# Mutating an antibody Fv against ThiS

The target was the thiamine biosynthesis protein ThiS from Chloracidobacterium.

Target sequence: MEITINGEKRALPGHLTLAELLAELGLTDLRRVAVERNGALAPRDQWGKLQLADGDQLEIVHFVGGG

Starting Fv, with VH and VL each numbered sequentially: VH: QVQLQESGPGLVKPSETLSLTCTVSGGSILKGIYFWGWIRQPPGKGLEWIGSILVFFATFYNPSLKSRVTISVDTSKNQFSLKMNSMTAADTAVYYCARQRYYRPSPGGSRHEFIFDYWGQGTLVTVSS VL: QSALTQPPSVSGAPGQRVAISCTGSSANIGAGYDVHWYQQLPRTAPKLLIYGSSNRASGVPDRFSGSQSGTSASLVITGLQPEDEADYFCQSEDESLDANVFGTGTKVTVL

The predicted pose of the binder on its target:
Amino acid sequence: MEITINGEKRALPGHLTLAELLAELGLTDLRRVAVERNGALAPRDQWGKLQLADGDQLEIVHFVGGG
Amino acid sequence: QVQLQESGPGLVKPSETLSLTCTVSGGSILKGIYFWGWIRQPPGKGLEWIGSILVFFATFYNPSLKSRVTISVDTSKNQFSLKMNSMTAADTAVYYCARQRYYRPSPGGSRHEFIFDYWGQGTLVTVSS
Amino acid sequence: QSALTQPPSVSGAPGQRVAISCTGSSANIGAGYDVHWYQQLPRTAPKLLIYGSSNRASGVPDRFSGSQSGTSASLVITGLQPEDEADYFCQSEDESLDANVFGTGTKVTVL
Repeated sequence: MEITINGEKRALPGHLTLAELLAELGLTDLRRVAVERNGALAPRDQWGKLQLADGDQLEIVHFVGGG
Repeated sequence: QVQLQESGPGLVKPSETLSLTCTVSGGSILKGIYFWGWIRQPPGKGLEWIGSILVFFATFYNPSLKSRVTISVDTSKNQFSLKMNSMTAADTAVYYCARQRYYRPSPGGSRHEFIFDYWGQGTLVTVSS
Repeated sequence: QSALTQPPSVSGAPGQRVAISCTGSSANIGAGYDVHWYQQLPRTAPKLLIYGSSNRASGVPDRFSGSQSGTSASLVITGLQPEDEADYFCQSEDESLDANVFGTGTKVTVL
């Protein structure tokens, strides 16, 4: 499947959860990470269950305190 | 188009708690990655960020105010609120609510920053006996 | 103490150029955080003017421009107009405070 991450297209296996993608990207401190999927906020407690689909658009946002 | 409106008392007695509410219309506080924040401005002075919330993810406070400030949300009313304890005359200010949206400083980069793109009209809060 | 310092006031005649400095530190501008600028007309809420140090918000005339270097940033207004008379605030993120920080503010007066 092909998805877009932070404006860049990527080819991925067709059975990857959002949590598995974040681990594959090497993100270690998820407390300062938020994810927007197809324009909607993906709550952190759903990352382990959320199956990625072909054409998904993700924004993986790192934030510092204050914004 | 998103609009924000502050509501709450204009007068608070010293040592009491301020409670303000920001009502958001034209968009949901649950949709997308936005911080929802409070900023104040003492009469004739500059802007001071109080704190901001990303619903379900994080709340951040100005370190100088953190001990007496709480920001909360009411998702059913599409509102977020400010509670500030132990008010003094120095807390007399116009209080604004505002939205922060992200952008990427570099195309294709992984770094994001947030900007205050929509502001409420502001509400004057006076702390007086 | 404010983490971002601006001159209290600047002035110019119509058509002139004015510049507003915003001086920060290694924890904010010097750490590579962008600088944003807000215009506050008399008795109104602030309004986003410049973001990402040099990008104009929607509807902002091209006589407004911004730049950033080292630990400082600048807002420049060319062709100064009477309607540009306002307070201007810079803003950045500060990693040591874990906070949003606003500048001390600058009143622009059109003579």

All structures and binding changes described here were computational predictions, not experimental observations.

## 1. VH Ile33 and Phe57

Tyrosine in place of VH Ile33, with tryptophan in place of VH Phe57, sharply lowered predicted affinity relative to the starting design. In CDR-H1, isoleucine had covered target Ala34, Val35, Glu36 and Val61, whereas tyrosine kept only Glu36 and reached toward Gly39, Ala40 and Leu41. The CDR-H2 tryptophan retained most of the old ring's partners but lost target Val33 and Leu41. Either larger side chain may have fitted poorly.

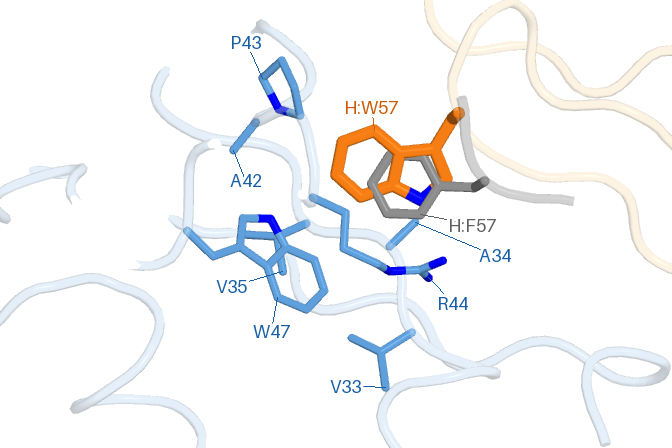
Tryptophan in place of VH Phe57 near target Ala34, Arg44 and Trp47, with the old side chain gray, the new one orange and target residues blue. Only one of the repeated predictions is pictured each time, with dashes for its possible hydrogen bonds; only those that persist from model to model count as bonds in the text.

## 2. VH Ile33 and Phe35

With glutamine in place of VH Ile33 and tyrosine in place of VH Phe35, the complex was predicted to be less stable. Glutamine only grazed target Glu36, tyrosine kept target Phe63 but lost Gly67, and the Fv shifted. Losing nonpolar cover over the target's strands was a plausible cause, although neither mutation was tested alone.

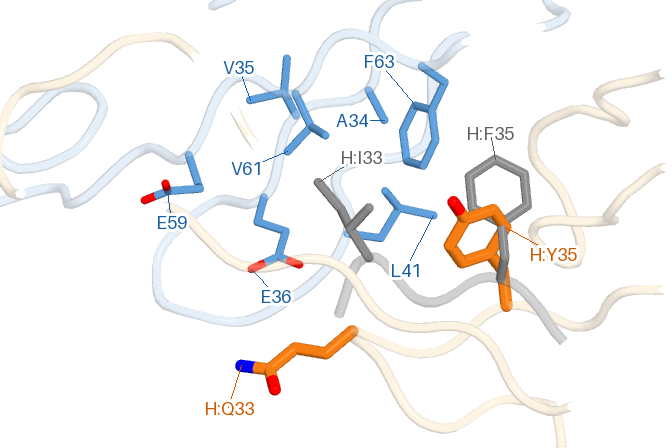
Glutamine in place of VH Ile33 and tyrosine in place of VH Phe35, near target Glu36, Val61 and Phe63.

## 3. VH Lys31

Arginine in place of VH Lys31 was predicted to make a tighter binder, and this mutant became the running best. The CDR-H1 lysine had made no lasting contact, while arginine reached target Gly39. Nearby, the backbones of VH Leu30 and Gly32 gained hydrogen bonds to target Leu41 and Glu36, respectively, as VH Ile33 lost its bond to Glu36. Since the charge was unchanged, arginine's reach or shape may have helped.

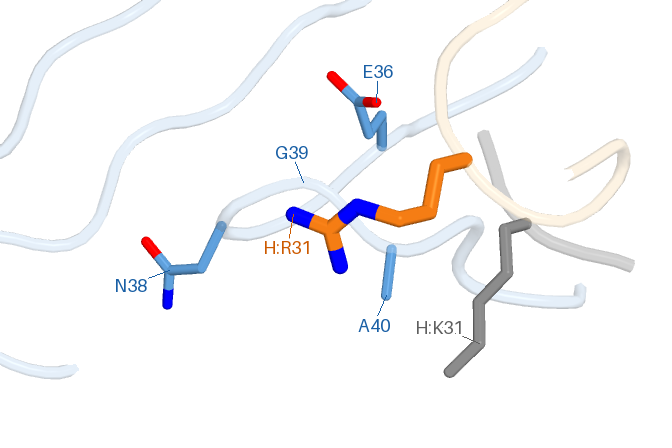
Arginine in place of VH Lys31, near target Glu36, Asn38, Gly39 and Ala40.

## 4. VL Tyr33 and Asn100

Judged against the running best, the mutant with arginine in place of VL Tyr33 and proline in place of VL Asn100 had a looser predicted hold. The CDR-L1 tyrosine had rested against target Val64, which arginine hardly reached. In CDR-L3, asparagine had hydrogen-bonded to the backbone of target Gly66, whereas proline, which cannot donate such a bond, found no regular partner. Either loss could have contributed.

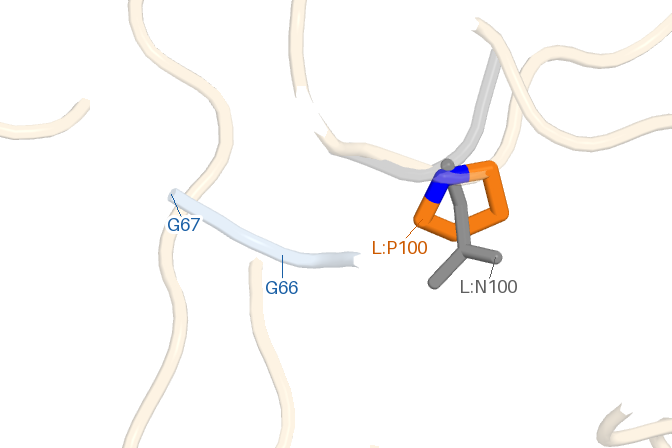
Proline in place of VL Asn100, near target Gly66 and Gly67.

## 5. VH Phe56 and VL Glu93

The modeled complex suggested that tyrosine in place of VH Phe56, with isoleucine in place of VL Glu93, tightened binding, and both joined the running best. The CDR-H2 tyrosine met target Leu41 and Pro43, as phenylalanine had. In CDR-L3, glutamate had only skimmed the target's tail, while isoleucine settled against Val64 there, as did VH Arg111. A nonpolar neighbor probably suited that valine better than a charged one, but the gain belonged to the pair.

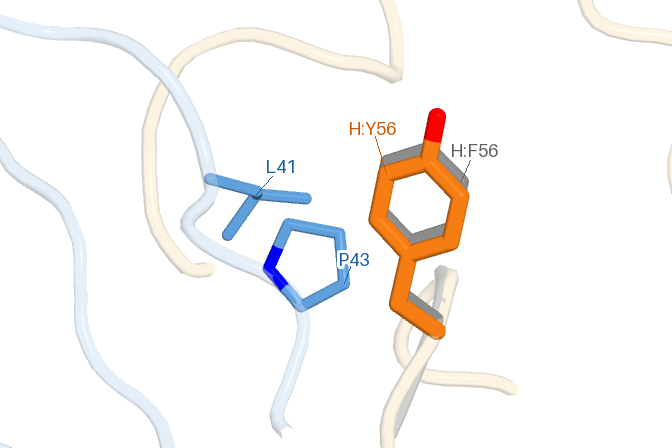
Tyrosine in place of VH Phe56, near target Leu41 and Pro43.

## 6. VH Leu30

Threonine in place of VH Leu30 left the predicted strength of the interaction essentially undisturbed and was not kept. This position lost its backbone hydrogen bond to target Leu41, and VH Arg31 left target Gly39. Meanwhile, VH Ile33 and Phe57 recovered contacts from the starting design, suggesting that the two arrangements were about equally favorable.

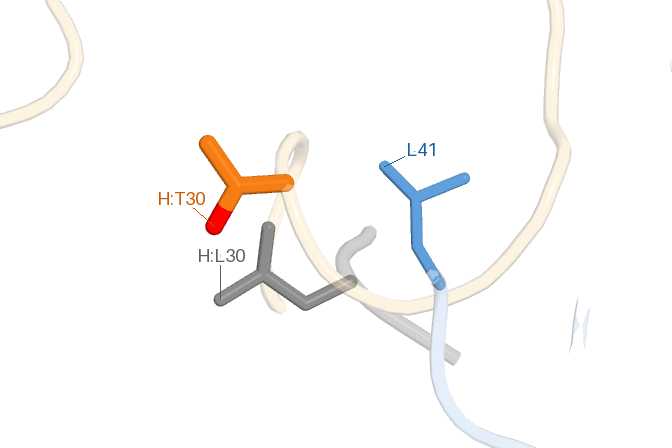
Threonine in place of VH Leu30, near target Leu41.

## 7. VH Phe57

Alanine in place of VH Phe57 lowered predicted affinity. The ring had lain against target Ala34, Leu41, Ala42, Arg44 and Trp47, and alanine held none of them. A methyl group was presumably too small to span this patch between strand and helix.

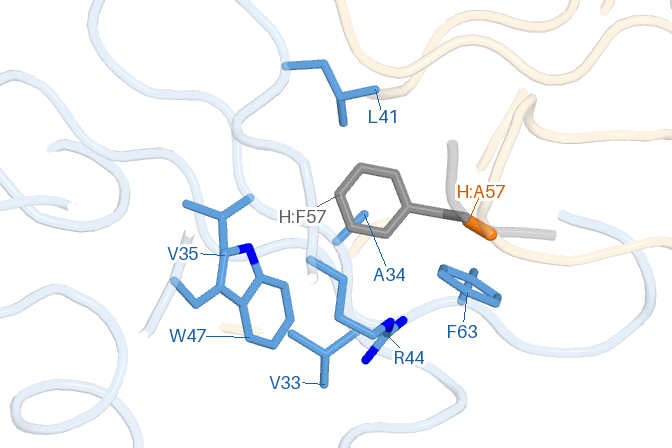
Alanine in place of VH Phe57, near target Ala34, Leu41, Arg44 and Trp47.

## 8. VH Phe60

Once the binder acquired lysine in place of VH Phe60, the modeled complex was less stable. The CDR-H2 ring had contacted target Arg32, Phe63, Gly65 and Gly66. Lysine stayed on the tail and hydrogen-bonded to its backbone but left target Arg32, which also lost its salt bridge to VL Asp98. An added positive charge may have been unwelcome near that arginine.

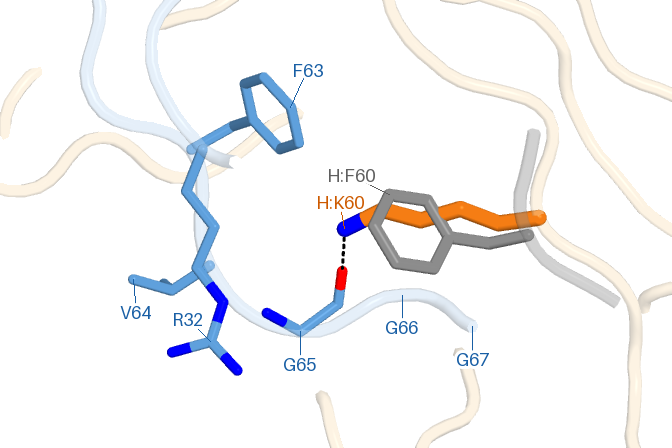
Lysine in place of VH Phe60, near target Arg32, Phe63 and Gly65.

## 9. VH Arg31 and VL Ile93

Lysine in place of VH Arg31, with valine in place of VL Ile93, was expected to give a looser binder than the running best. Both shorter side chains drew back, lysine from target Gly39 and valine from target Val64. The result agreed with the earlier gain from arginine alone, leaving valine's share uncertain.

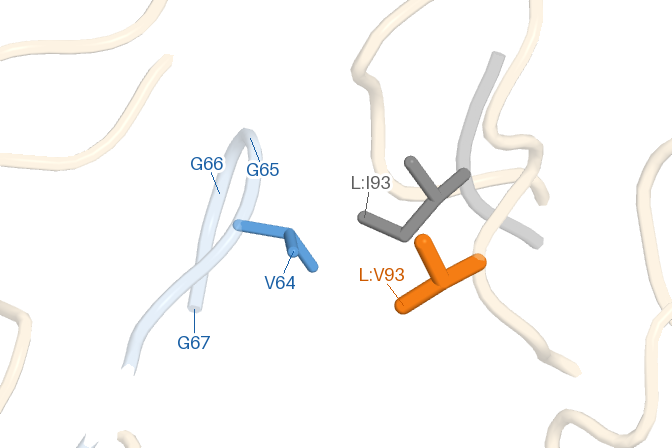
Valine in place of VL Ile93, near target Val64 through Gly67.

## 10. VH Ile33

With phenylalanine in place of VH Ile33, the computed hold on the target was far looser than that of the running best. The ring kept target Ala34, Glu36 and Val61 but lost Val35 and Glu59. The Fv also moved, and VH Leu30 and Gly32 lost their backbone hydrogen bonds. Both side chains are nonpolar, so the site appeared to need isoleucine's compact, branched shape.

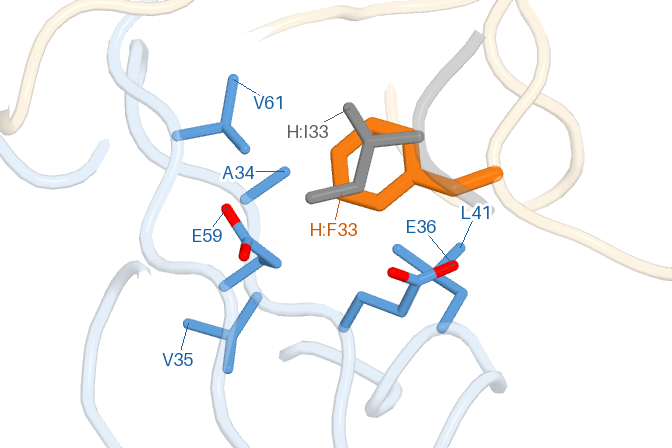
Phenylalanine in place of VH Ile33, near target Ala34, Val35, Glu36 and Val61.

## 11. VH Phe114

Modeling suggested that methionine in place of VH Phe114 greatly loosened binding. The CDR-H3 ring had bridged target Val61, Phe63 and Gly67, while methionine made no persistent contact. Nearby VH His112 also lost its hydrogen bonds to target His62. A flexible chain apparently could not replace a flat ring where the target's last strand met its tail.

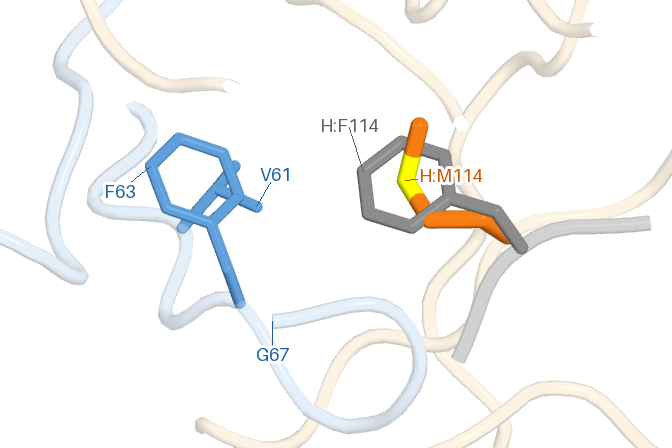
Methionine in place of VH Phe114, near target Val61, Phe63 and Gly67.

## 12. VH Arg31 and Ile33

With proline in place of VH Arg31 and asparagine in place of VH Ile33, the predicted interaction was severely undermined. Proline gave up target Gly39 and merely brushed Leu41. Asparagine reduced isoleucine's broad footprint to a faint contact with target Glu36, and the Fv changed position. Polarity at VH position 33 may again have hurt, and proline may have constrained the loop.

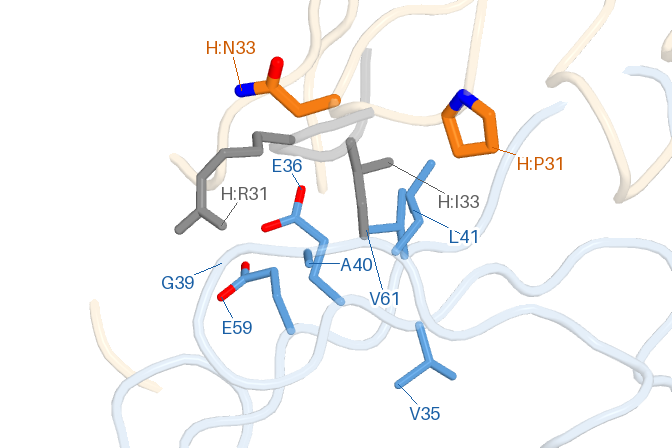
Proline in place of VH Arg31 and asparagine in place of VH Ile33, near target Glu36, Gly39 and Leu41.

## 13. VH Arg111 and VL Ala99

Histidine in place of VH Arg111, with glycine in place of VL Ala99, kept predicted affinity about the same, and neither was carried forward. The CDR-H3 position traded target Val64 for His62. The CDR-L3 glycine formed a backbone hydrogen bond with target Gly65, which alanine had scarcely met. Contacts lost from VL Tyr33 and Asn100 to the target's tail may have offset any gain.

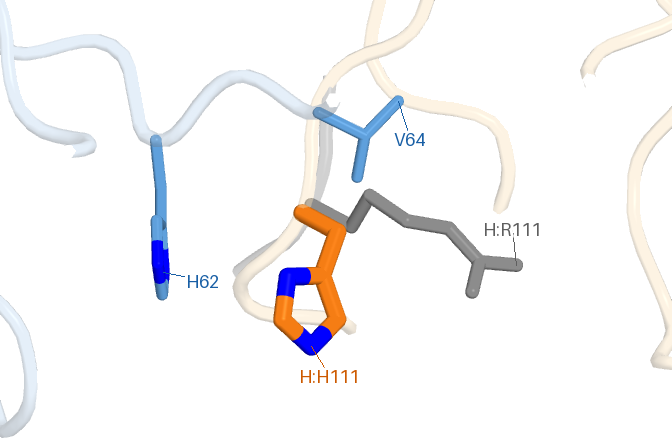
Histidine in place of VH Arg111, near target His62 and Val64.

## 14. VH Leu30 and Leu54

With tyrosine in place of VH Leu30 and phenylalanine in place of VH Leu54, the complex was predicted to be more stable, making this mutant the running best. The CDR-H2 leucine had reached only target Phe63, and phenylalanine added Ala34 and Leu41. Tyrosine made only glancing contact with target Leu41, without the earlier backbone hydrogen bond. Wider nonpolar coverage by phenylalanine was a plausible explanation, though no mutant isolated it.

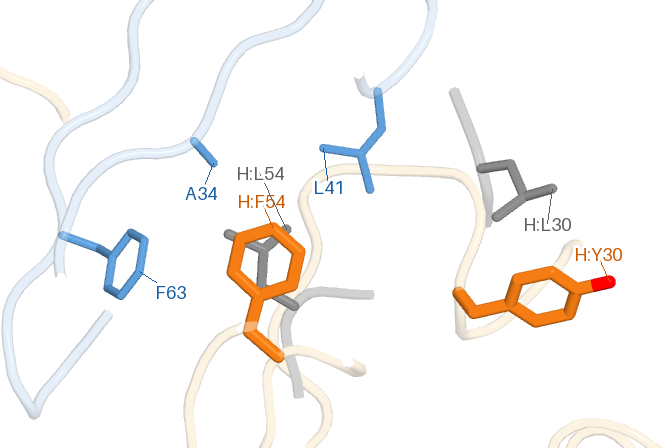
Tyrosine in place of VH Leu30 and phenylalanine in place of VH Leu54, near target Ala34, Leu41 and Phe63.

## 15. VH Phe35

Leucine in place of VH Phe35 was predicted to make a looser binder than the running best. It kept target Phe63 but lost Gly67, and both VH Phe54 and Phe57 parted from target Leu41. The CDR-H1 ring may have helped seat those aromatic residues as well as the target's tail.

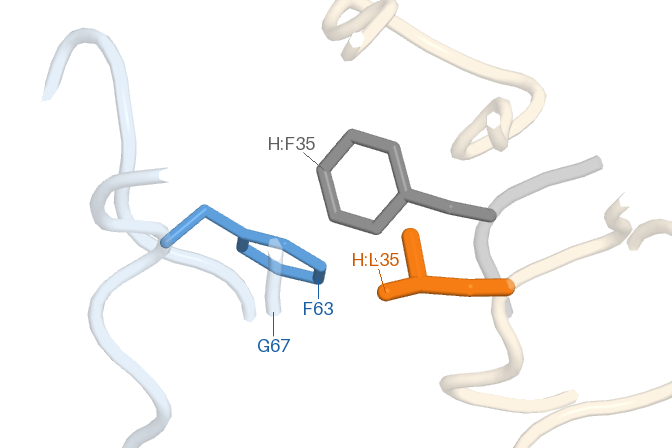
Leucine in place of VH Phe35, near target Phe63 and Gly67.

## Final design and what the predictions favored

Mutant 14 was the best overall, with far stronger predicted binding than the start. Its VH carried tyrosine in place of Leu30, arginine in place of Lys31, phenylalanine in place of Leu54 and tyrosine in place of Phe56. Its VL carried isoleucine in place of Glu93.

Final sequence: VH: QVQLQESGPGLVKPSETLSLTCTVSGGSIYRGIYFWGWIRQPPGKGLEWIGSIFVYFATFYNPSLKSRVTISVDTSKNQFSLKMNSMTAADTAVYYCARQRYYRPSPGGSRHEFIFDYWGQGTLVTVSS VL: QSALTQPPSVSGAPGQRVAISCTGSSANIGAGYDVHWYQQLPRTAPKLLIYGSSNRASGVPDRFSGSQSGTSASLVITGLQPEDEADYFCQSIDESLDANVFGTGTKVTVL

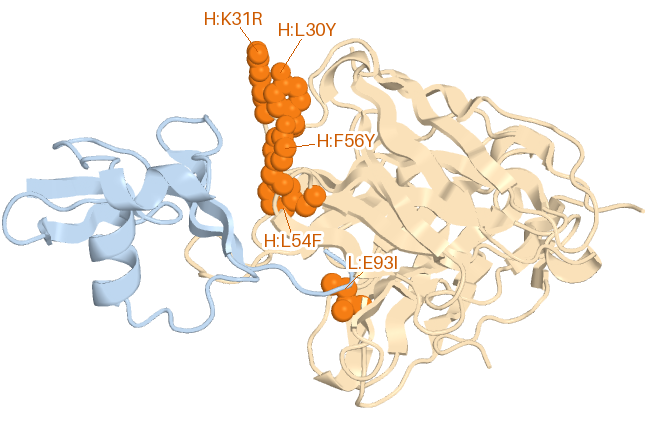
The final complex, with the target pale blue, the binder pale orange and side chains that differ from the start as orange spheres.

The predictions favored a compact, nonpolar VH Ile33 on the target's strands, with rings at VH Phe35, Phe57, Phe60 and Phe114 covering the surface around target Ala34, Leu41, Val61 and Phe63. VH Arg31 helped on its own, while VH Phe54 and VL Ile93 added nonpolar contacts within successful pairs. Salt bridges from VH Arg104 to target Glu59 and from VL Asp98 to target Arg32 accompanied this core, though neither was tested directly.

The changes to avoid, by these predictions, were aromatic or polar residues at VH position 33, nonaromatic replacements at VH positions 35, 57 and 114, and lysine at VH position 60.